# Antibody Fv variants against a bacterial STAS/SEC14 domain-containing protein

Target: MPIKYSVSDDGHFINAVASGLVTAQEFIEYELAHAVDKRIRTPLYELLVIEPGAFRQIATEDISRVIEQRMDLPEPPVTHHCAIVVAESDYHAWDLAKFYEGMFRLHYPEVVIVFADPVTARIWLGMEKD

Starting Fv, each chain numbered sequentially: VH: EVQLQQSGPELVQPGASVKISCKTSGYSLSGFFLHWVKQSHGKSLEWIGGIYTDTGKTSYKQSFKDKATLTVDKSSSTAYMELNSLTSEDSAVYYCATFFFLYWGQGTLVTVSA VL: DILLTQSPAILSVSPGERVSFSCRASQSIESLLHWFQQRINGSPRLLIEYATRLKSGIPSRFSGSGSGTDFTLTINSVESEDIADYYCQQGDILPGTFGSGTKLEIK

Co-folded model of the target and the binder:
């Protein structure tokens, strides 16, 4: 099952959920969708919820590959705040999210923060309560 | 490069407690789940538990819940494991490991003897 | 707790021989099985993740296979530097568990 996402009416908010079993290719496709989805406007605020176990087969090398492929995109985002929500019981996905956070700090001004609590994440992004 | 530096060997008496440290240094990749692993002489590796170094939330193997206490000092990037009520069965090398078990400390030998 | 059973306890082979290490899980863990090497007086070293993915910097003579409950680590042509204990590990289902290990000896 791929990552399913919605874009707010004004184009500034993405709400995404990763569930079931996500492959590295499906994650790449989600990232590529950001570059081609004409509904999306900057500044961009993204909420990505990773359900328990969804990332169990992803390795750090897969994340590095995604970052490399994003660098090949014609217009990388200039302003992007991303909240990644991961259950603390899923330490594998937590560590992948922390790796992603660190790698983006190195290559982009994008701010990625990992949260255990979706309510706190939504507040940080300025999103309406769901 | 991430490096895990553990405190030195400990020789302790039965019934005492010991607190061993694991300091993480290296690049800005921090906040990973940090594991503790026991290896008794001539025996396999046994997972004790782990701690989220950003939040301090812990997870323990049931058999270690009353033996080990895991903490972290976020300002110094140092994780600690305290072992209480030591017996000879606690004599072992104790490792910390993080980042999907890619990075390991050098091990801390704990010897419990009279 | 998921029990990982490794066999045999000791493998004794000549240099250049092919050797295989077995790990059996007490329930299916899909492909979420990892292999470690531990040389005498050393810390464990991650060789293979996810049953088959060889870590960067590990010699290509090492390979892994299997899924579900039965997993194999293979050294295609054993070298003297491969003298070590070998462990399988799963951490996807807490508590994380290690197998009992297989000692590799070179004749």
């Amino acid at each position: 099952m791929p990552i399913k996402y919605s874009v707010s009416d004004d184009g500034h908010f993405i709400n995404a959920v990763a569930s079931g079993l996500v492959t590295a290719q499906e994650f790449i496709e989600y990232e590529l969708a950001h570059a081609v989805d004409k509904r999306i406007r900057t500044p961009l605020y993204e909420l990505l919820v990773i359900e328990p176990g969804a990332f169990r087969q992803i390795a750090t090398e897969d994340i590095s590959r995604v970052i490399e492929q994003r660098m090949d995109l014609p217009e990388p985002p200039v302003t992007h705040h991303c909240a990644i929500v991961v259950a603390e019981s899923d330490y594998h996905a937590w560590d992948l999210a922390k790796f992603y956070e660190g790698m983006f700090r190195l290559h982009y001004p994008e701010v990625v923060i990992v949260f255990a609590d979706p309510v706190t994440a939504r507040i940080w992004l300025g999103m309406e309560k769901d | 490069e991430v490096q895990l530096q553990q405190s030195g060997p400990e020789l302790v008496q039965p019934g005492a407690s010991v607190k061993i440290s694991c300091k993480t240094s290296g690049y800005s990749l921090s906040g990973f789940f940090l594991h503790w692993v026991k290896q008794s002489h001539g025996k396999s590796l046994e997972w004790i538990g782990g701690i989220y170094t950003d939040t301090g939330k812990t997870s323990y193997k049931q058999s270690f819940k009353d033996k080990a206490t895991l903490t972290v000092d976020k300002s110094s990037s140092t994780a600690y494991m305290e072992l209480n009520s030591l017996t000879s069965e606690d004599s072992a090398v104790y490792y910390c490991a993080t980042f999907f078990f890619l990075y390991w400390g050098q091990g801390t030998l704990v010897t419990v003897s009279a | 707790d998921i029990l990982l059973t490794q066999s045999p306890a000791i493998l004794s082979v000549s240099p250049g021989e092919r050797v295989s290490f077995s790990c059996r899980a007490s329930q299916s863990i899909e492909s979420l099985l990892h292999w470690f090497q531990q040389r005498i007086n050393g810390s464990p070293r991650l060789l293979i993740e996810y049953a088959t993915r060889l870590k960067s910097g590990i010699p290509s003579r090492f390979s892994g296979s299997g899924s579900g409950t039965d997993f194999t680590l293979t050294i295609n042509s054993v070298e003297s530097e491969d003298i070590a204990d070998y462990y399988c590990q799963q951490g996807d289902i807490l508590p994380g568990t290690f197998g009992s290990g297989t000692k590799l000896e070179i004749k």

All structures and binding effects described here are computed, not measured in a laboratory.

## 1. Heavy F32Y and F100M

In the starting design, our first reference, heavy F32 in CDR-H1 packs against target D95, K98 and F99, and heavy F100 in CDR-H3 against target T60, H92, D95 and L96. If F32Y and F100M are made, predicted binding is far worse, and the reference stands. No reliable pose emerges, so the responsible change is unknown.

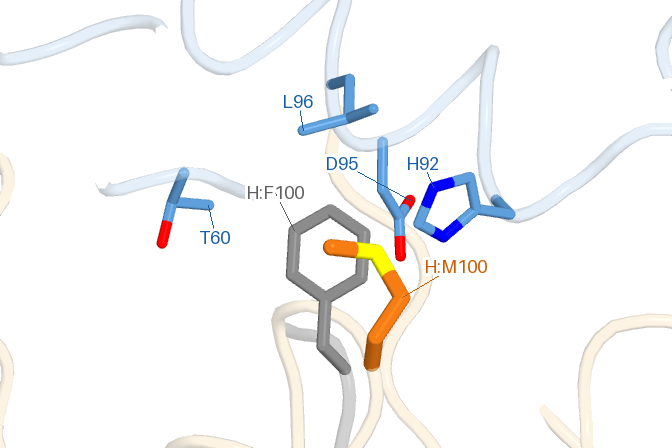
Heavy F100M (old side chain gray, new orange) beside target T60, H92, D95 and L96 (blue). In every panel, a dashed line is a polar contact in that particular model; the text follows the consensus of the predictions, so the two can differ.

## 2. Heavy S30Y and light E49A

Heavy S30 grazes target K98, while light framework residue E49 lies near the like-charged target E61. The computed outlook for S30Y with E49A is strongly negative, and both are dropped. Although a possible repulsion is removed, the complex cannot be modelled with confidence, leaving the loss unexplained.

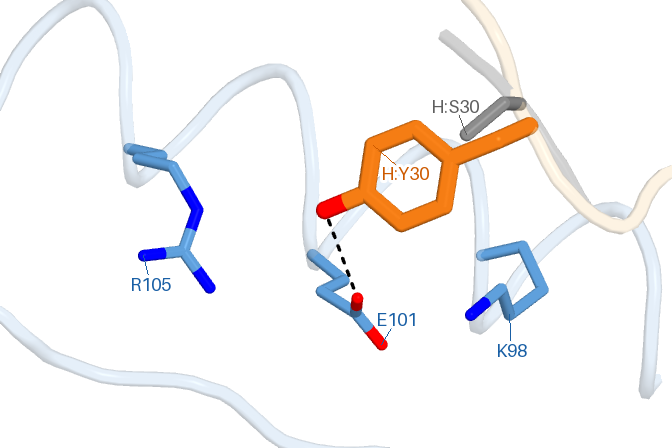
Heavy S30Y with target K98, E101 and R105.

## 3. Heavy F33S

Heavy F33 in CDR-H1 rests on target Y91 and forms a backbone hydrogen bond with target D95. Grafting F33S onto the reference improves its predicted grip, and this candidate becomes the reference. Serine keeps those contacts and adds a side-chain hydrogen bond to D95, while heavy G50 and S59 gain backbone hydrogen bonds with Y91. The small hydroxyl side chain probably both satisfies the carboxylate and lets Y91 settle in.

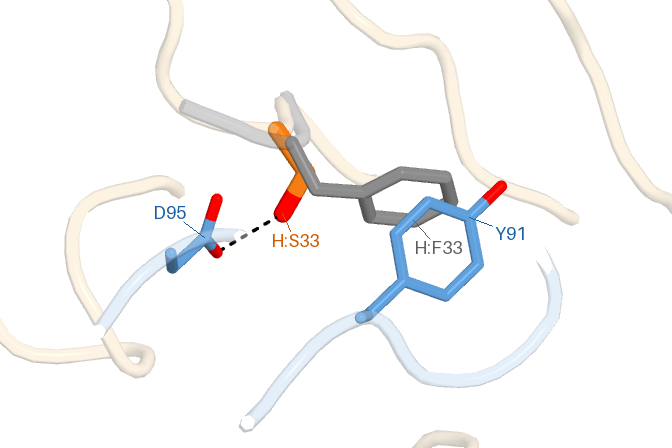
Heavy F33S with target Y91 and D95.

## 4. Heavy S33L and Y52F, light L94W

Heavy S33 and light L94 both touch target Y91. Heavy Y52 in CDR-H2 packs against target E88, Y91 and W94 and hydrogen-bonds to the E88 backbone. In this binder, S33L, Y52F and L94W sharply reduce predicted binding and are discarded. Without a dependable pose, lost hydroxyls and crowding around Y91 are only possible explanations.

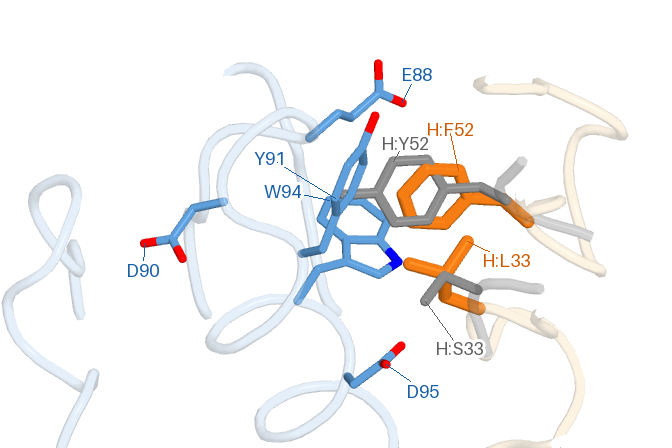
Heavy Y52F and S33L with target E88, Y91, W94 and D95.

## 5. Heavy K57F and light L32I

Heavy K57 in CDR-H2 forms a salt bridge with target E88, and light L32 in CDR-L1 lies against target R56 and Q57. For this binder, K57F with L32I is predicted to help binding, giving a new reference. Phenylalanine still packs against E88, isoleucine keeps leucine's contacts, and light D92 gains a salt bridge with target R56. The lysine's charge thus seems dispensable, though neither change can be credited alone.

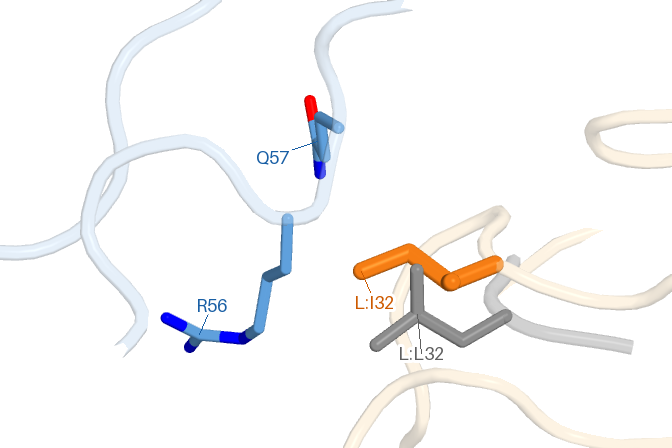
Light L32I with target R56 and Q57.

## 6. Heavy S28F and Y52N, light Y50G

Heavy S28 has no stable contact, whereas heavy Y52 meets target E88, Y91 and W94. Light Y50 in CDR-L2 lies along target R56 to A59 and hydrogen-bonds to target H92. If S28F, Y52N and Y50G are made, the binder is expected to bind better, and all three are carried forward.

Asparagine retains the E88 backbone hydrogen bond and the packing on Y91 and W94, while heavy F28 and light G50 make no lasting contact. Heavy T55 now hydrogen-bonds to target E88, and heavy D54 reaches target W94. The shorter asparagine may let CDR-H2 approach more closely, but its contribution is not isolated.

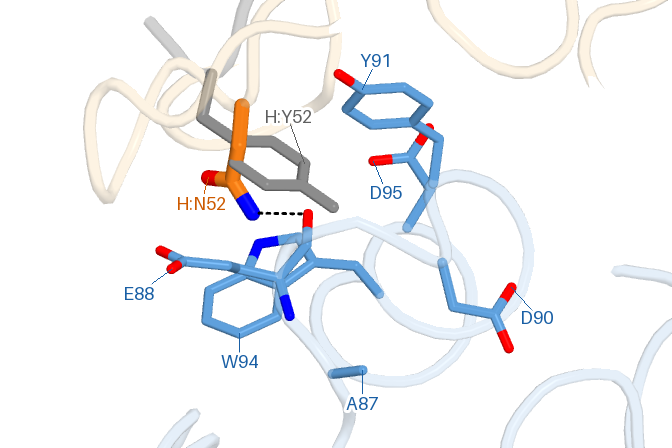
Heavy Y52N with target E88, Y91 and W94.

## 7. Heavy I51E and light E49D

Heavy I51 only brushes target Y91, and light E49 remains near target E61. The predicted outlook for I51E with E49D is neutral, so the reference stays. The new heavy glutamate is equally peripheral, and the aspartate preserves the like-charge pairing, which probably explains why little shifts.

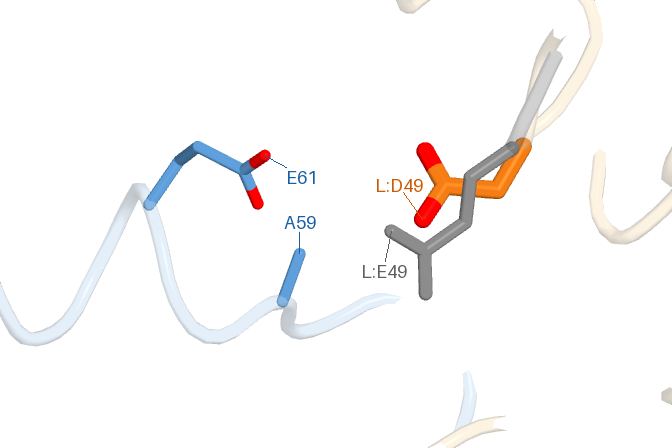
Light E49D with target A59 and E61.

## 8. Light D92G

Light D92 in CDR-L3 forms a salt bridge with target R56. Grafting on D92G leaves the modelled grip essentially unchanged, and it is not adopted. Glycine loses the contact, but light E30 now pairs with R56, suggesting that one acid can stand in for the other.

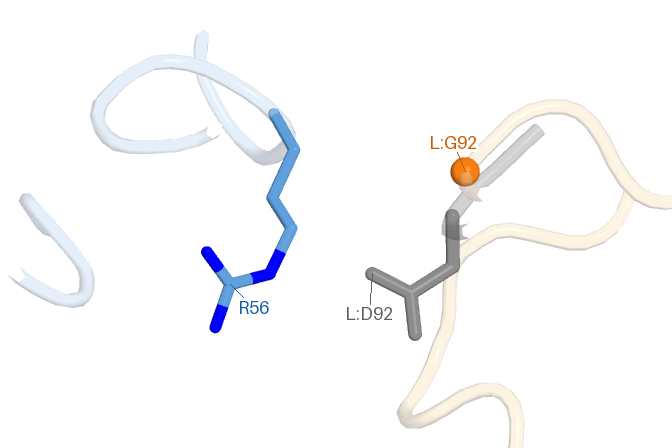
Light D92G with target R56.

## 9. Heavy G50R, light E30D and E49G

Heavy G50 has a backbone hydrogen bond with target Y91, light E30 touches target L21, and light E49 neighbours target E61. In this binder, G50R, E30D and E49G reduce predicted binding and are set aside. Light D30 gains a salt bridge with target R56, and light G49 sheds the like-charge pairing. However, heavy R50 bonds to the target E88 backbone in place of heavy N52, and heavy S33 loses its packing on Y91. The arginine plausibly crowds this site.

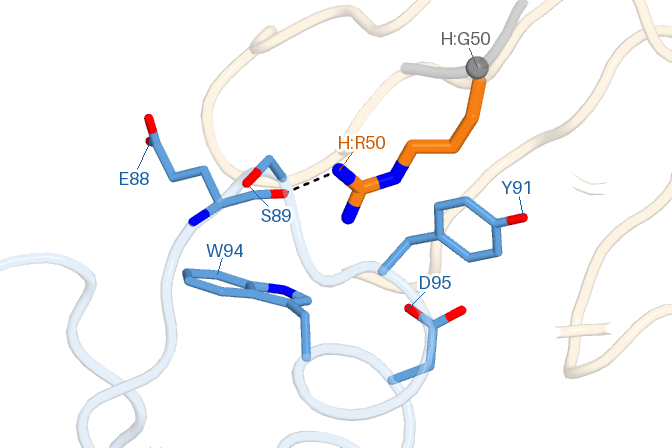
Heavy G50R with target E88, Y91 and W94.

## 10. Heavy S33R and light R53Y

Heavy S33 hydrogen-bonds to target D95, while light R53 in CDR-L2 packs on target A59 and forms a salt bridge with target D62. For this binder, S33R with R53Y severely hinders predicted binding, and the reference holds. Heavy R33 makes no salt bridge with D95 and loses serine's side-chain bond, and heavy H35 and G50 lose their contacts with target Y91. Light Y53 offers D62 only a hydrogen bond. Either disruption could account for the decline.

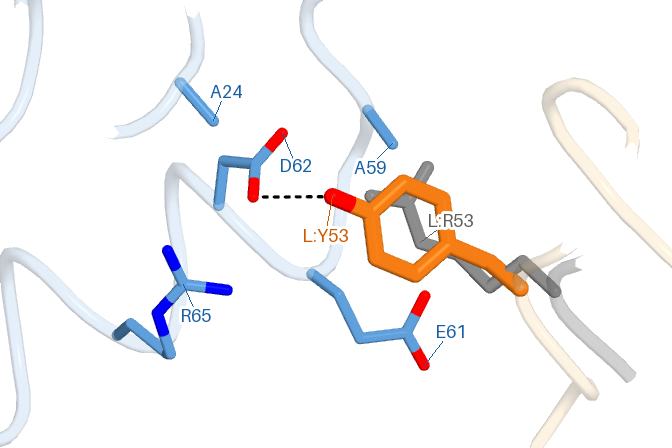
Light R53Y with target A59, E61 and D62.

## 11. Light D92E

Light D92 again starts out paired with target R56. If D92E is made, the binder is expected to bind about equally well, so aspartate stays. Glutamate keeps the salt bridge and adds packing on R56. Like the glycine variant, this suggests a tolerant position.

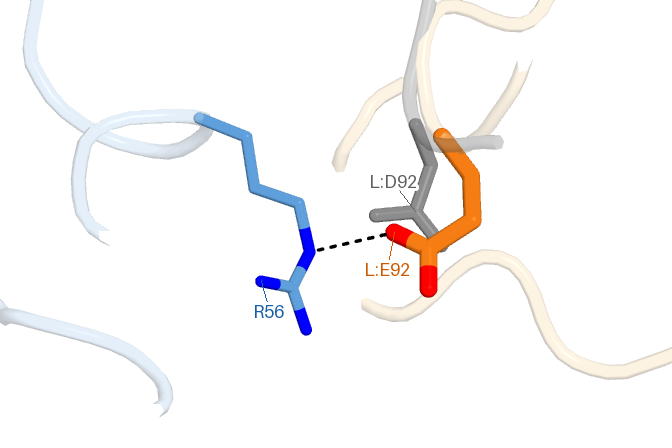
Light D92E with target R56.

## 12. Heavy F32K and F57Y, light R53F

Heavy F32 covers target D95, K98 and F99, heavy F57 lies on target E88 and S89, and light R53 pairs with target D62. The computed outlook for F32K, F57Y and R53F is strongly negative, and none is kept. Both heavy residues retain their partners, but K32 places a positive charge by target K98 and F99. Light F53 loses the salt bridge and merely skims target E61. The missing aromatic ring at heavy 32 and the missing charge at light 53 are both plausible causes.

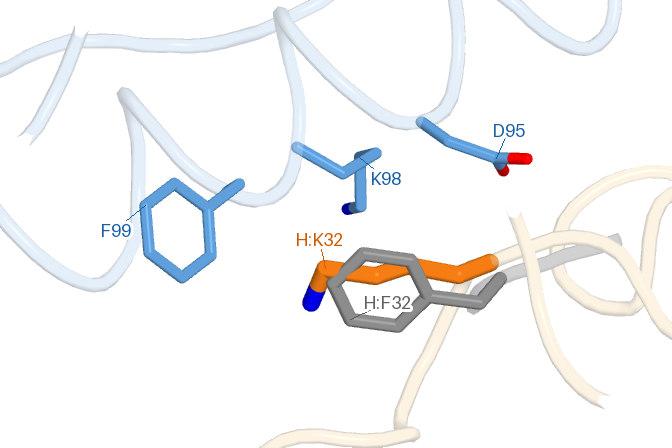
Heavy F32K with target D95, K98 and F99.

## 13. Heavy D54Q

Heavy D54 in CDR-H2 packs on target W94 and forms a salt bridge with target K98. Grafting on D54Q leaves the predicted grip about the same, and the reference is retained. Glutamine keeps the packing and hydrogen-bonds to K98, so a neutral polar partner appears sufficient. The bridge from light R53 to target D62 also lapses, without evident cost.

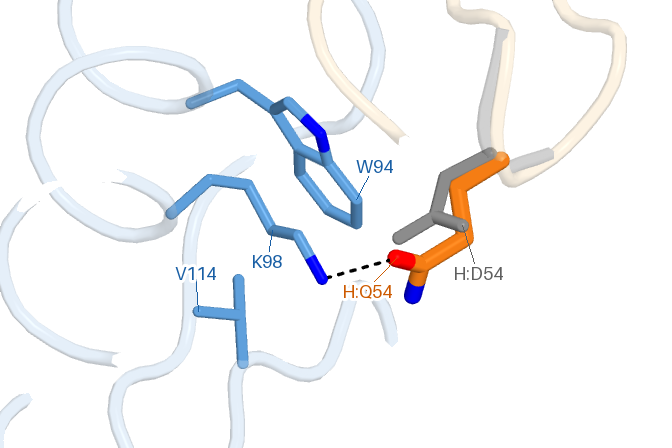
Heavy D54Q with target W94 and K98.

## 14. Heavy G31R and light I32L

Heavy G31 lies at the edge of target W94 and K98, and light I32 packs against target R56 and Q57. In this binder, G31R with I32L does not appreciably alter predicted binding, and neither is adopted. Leucine keeps the same partners. Arginine gains a salt bridge with target E101 and a hydrogen bond to the target K98 backbone. These gains may be offset by K98's nearby positive charge and the lost bridge from light D92 to target R56.

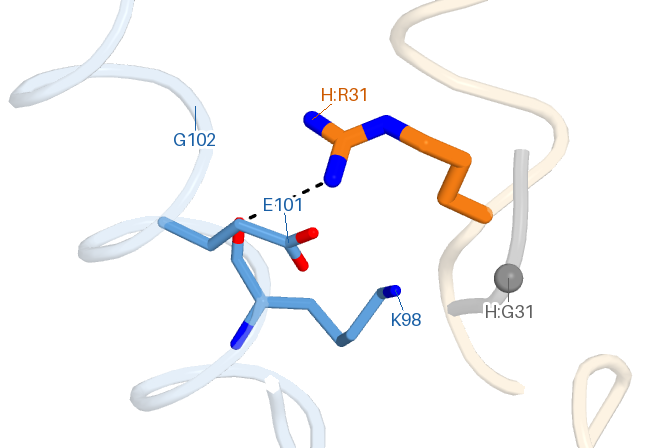
Heavy G31R with target K98 and E101.

## What the predictions favor

The best design is candidate 6, predicted to bind far better than the start. It carries heavy S28F, F33S, Y52N and K57F, with light L32I and Y50G.

Final sequence: VH: EVQLQQSGPELVQPGASVKISCKTSGYFLSGFSLHWVKQSHGKSLEWIGGINTDTGFTSYKQSFKDKATLTVDKSSSTAYMELNSLTSEDSAVYYCATFFFLYWGQGTLVTVSA VL: DILLTQSPAILSVSPGERVSFSCRASQSIESILHWFQQRINGSPRLLIEGATRLKSGIPSRFSGSGSGTDFTLTINSVESEDIADYYCQQGDILPGTFGSGTKLEIK

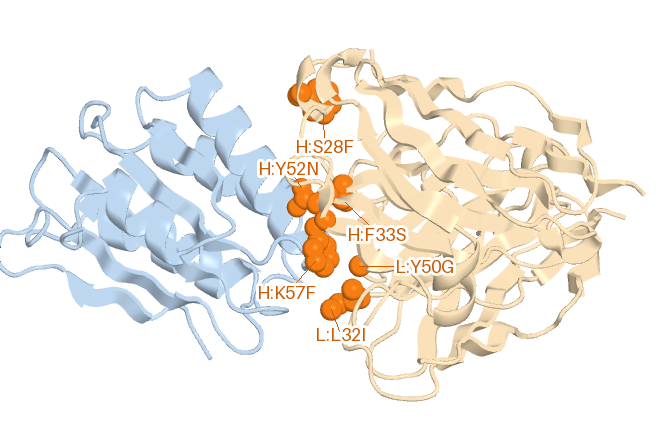
The final complex, with the target pale blue, the binder pale orange and the changed side chains as orange spheres.

The modelled interface centres on the target helix from Y91 to F99. The predictions favor a small hydroxyl side chain at heavy 33 for target D95, the only improvement traced to a single change. Around target E88, Y91 and W94, they favor glycine at heavy 50, asparagine at heavy 52 and phenylalanine at heavy 57. Phenylalanines at heavy 32 and 100 cover the helix, although their replacements were tested only in combination.

At the margins, heavy 54 accepts an acid or amide beside target K98, and target R56 can pair with an acid at light 30 or 92. Light R53 and K55 complement target D62 and E61. Every candidate replacing R53 fares far worse, but each carries other changes, and its salt bridge can lapse harmlessly.

The predictions discourage crowding target Y91, particularly with arginine at heavy 33 or 50. They also give little reason to chase extra salt bridges at the rim, none of which clearly improves modelled binding on its own.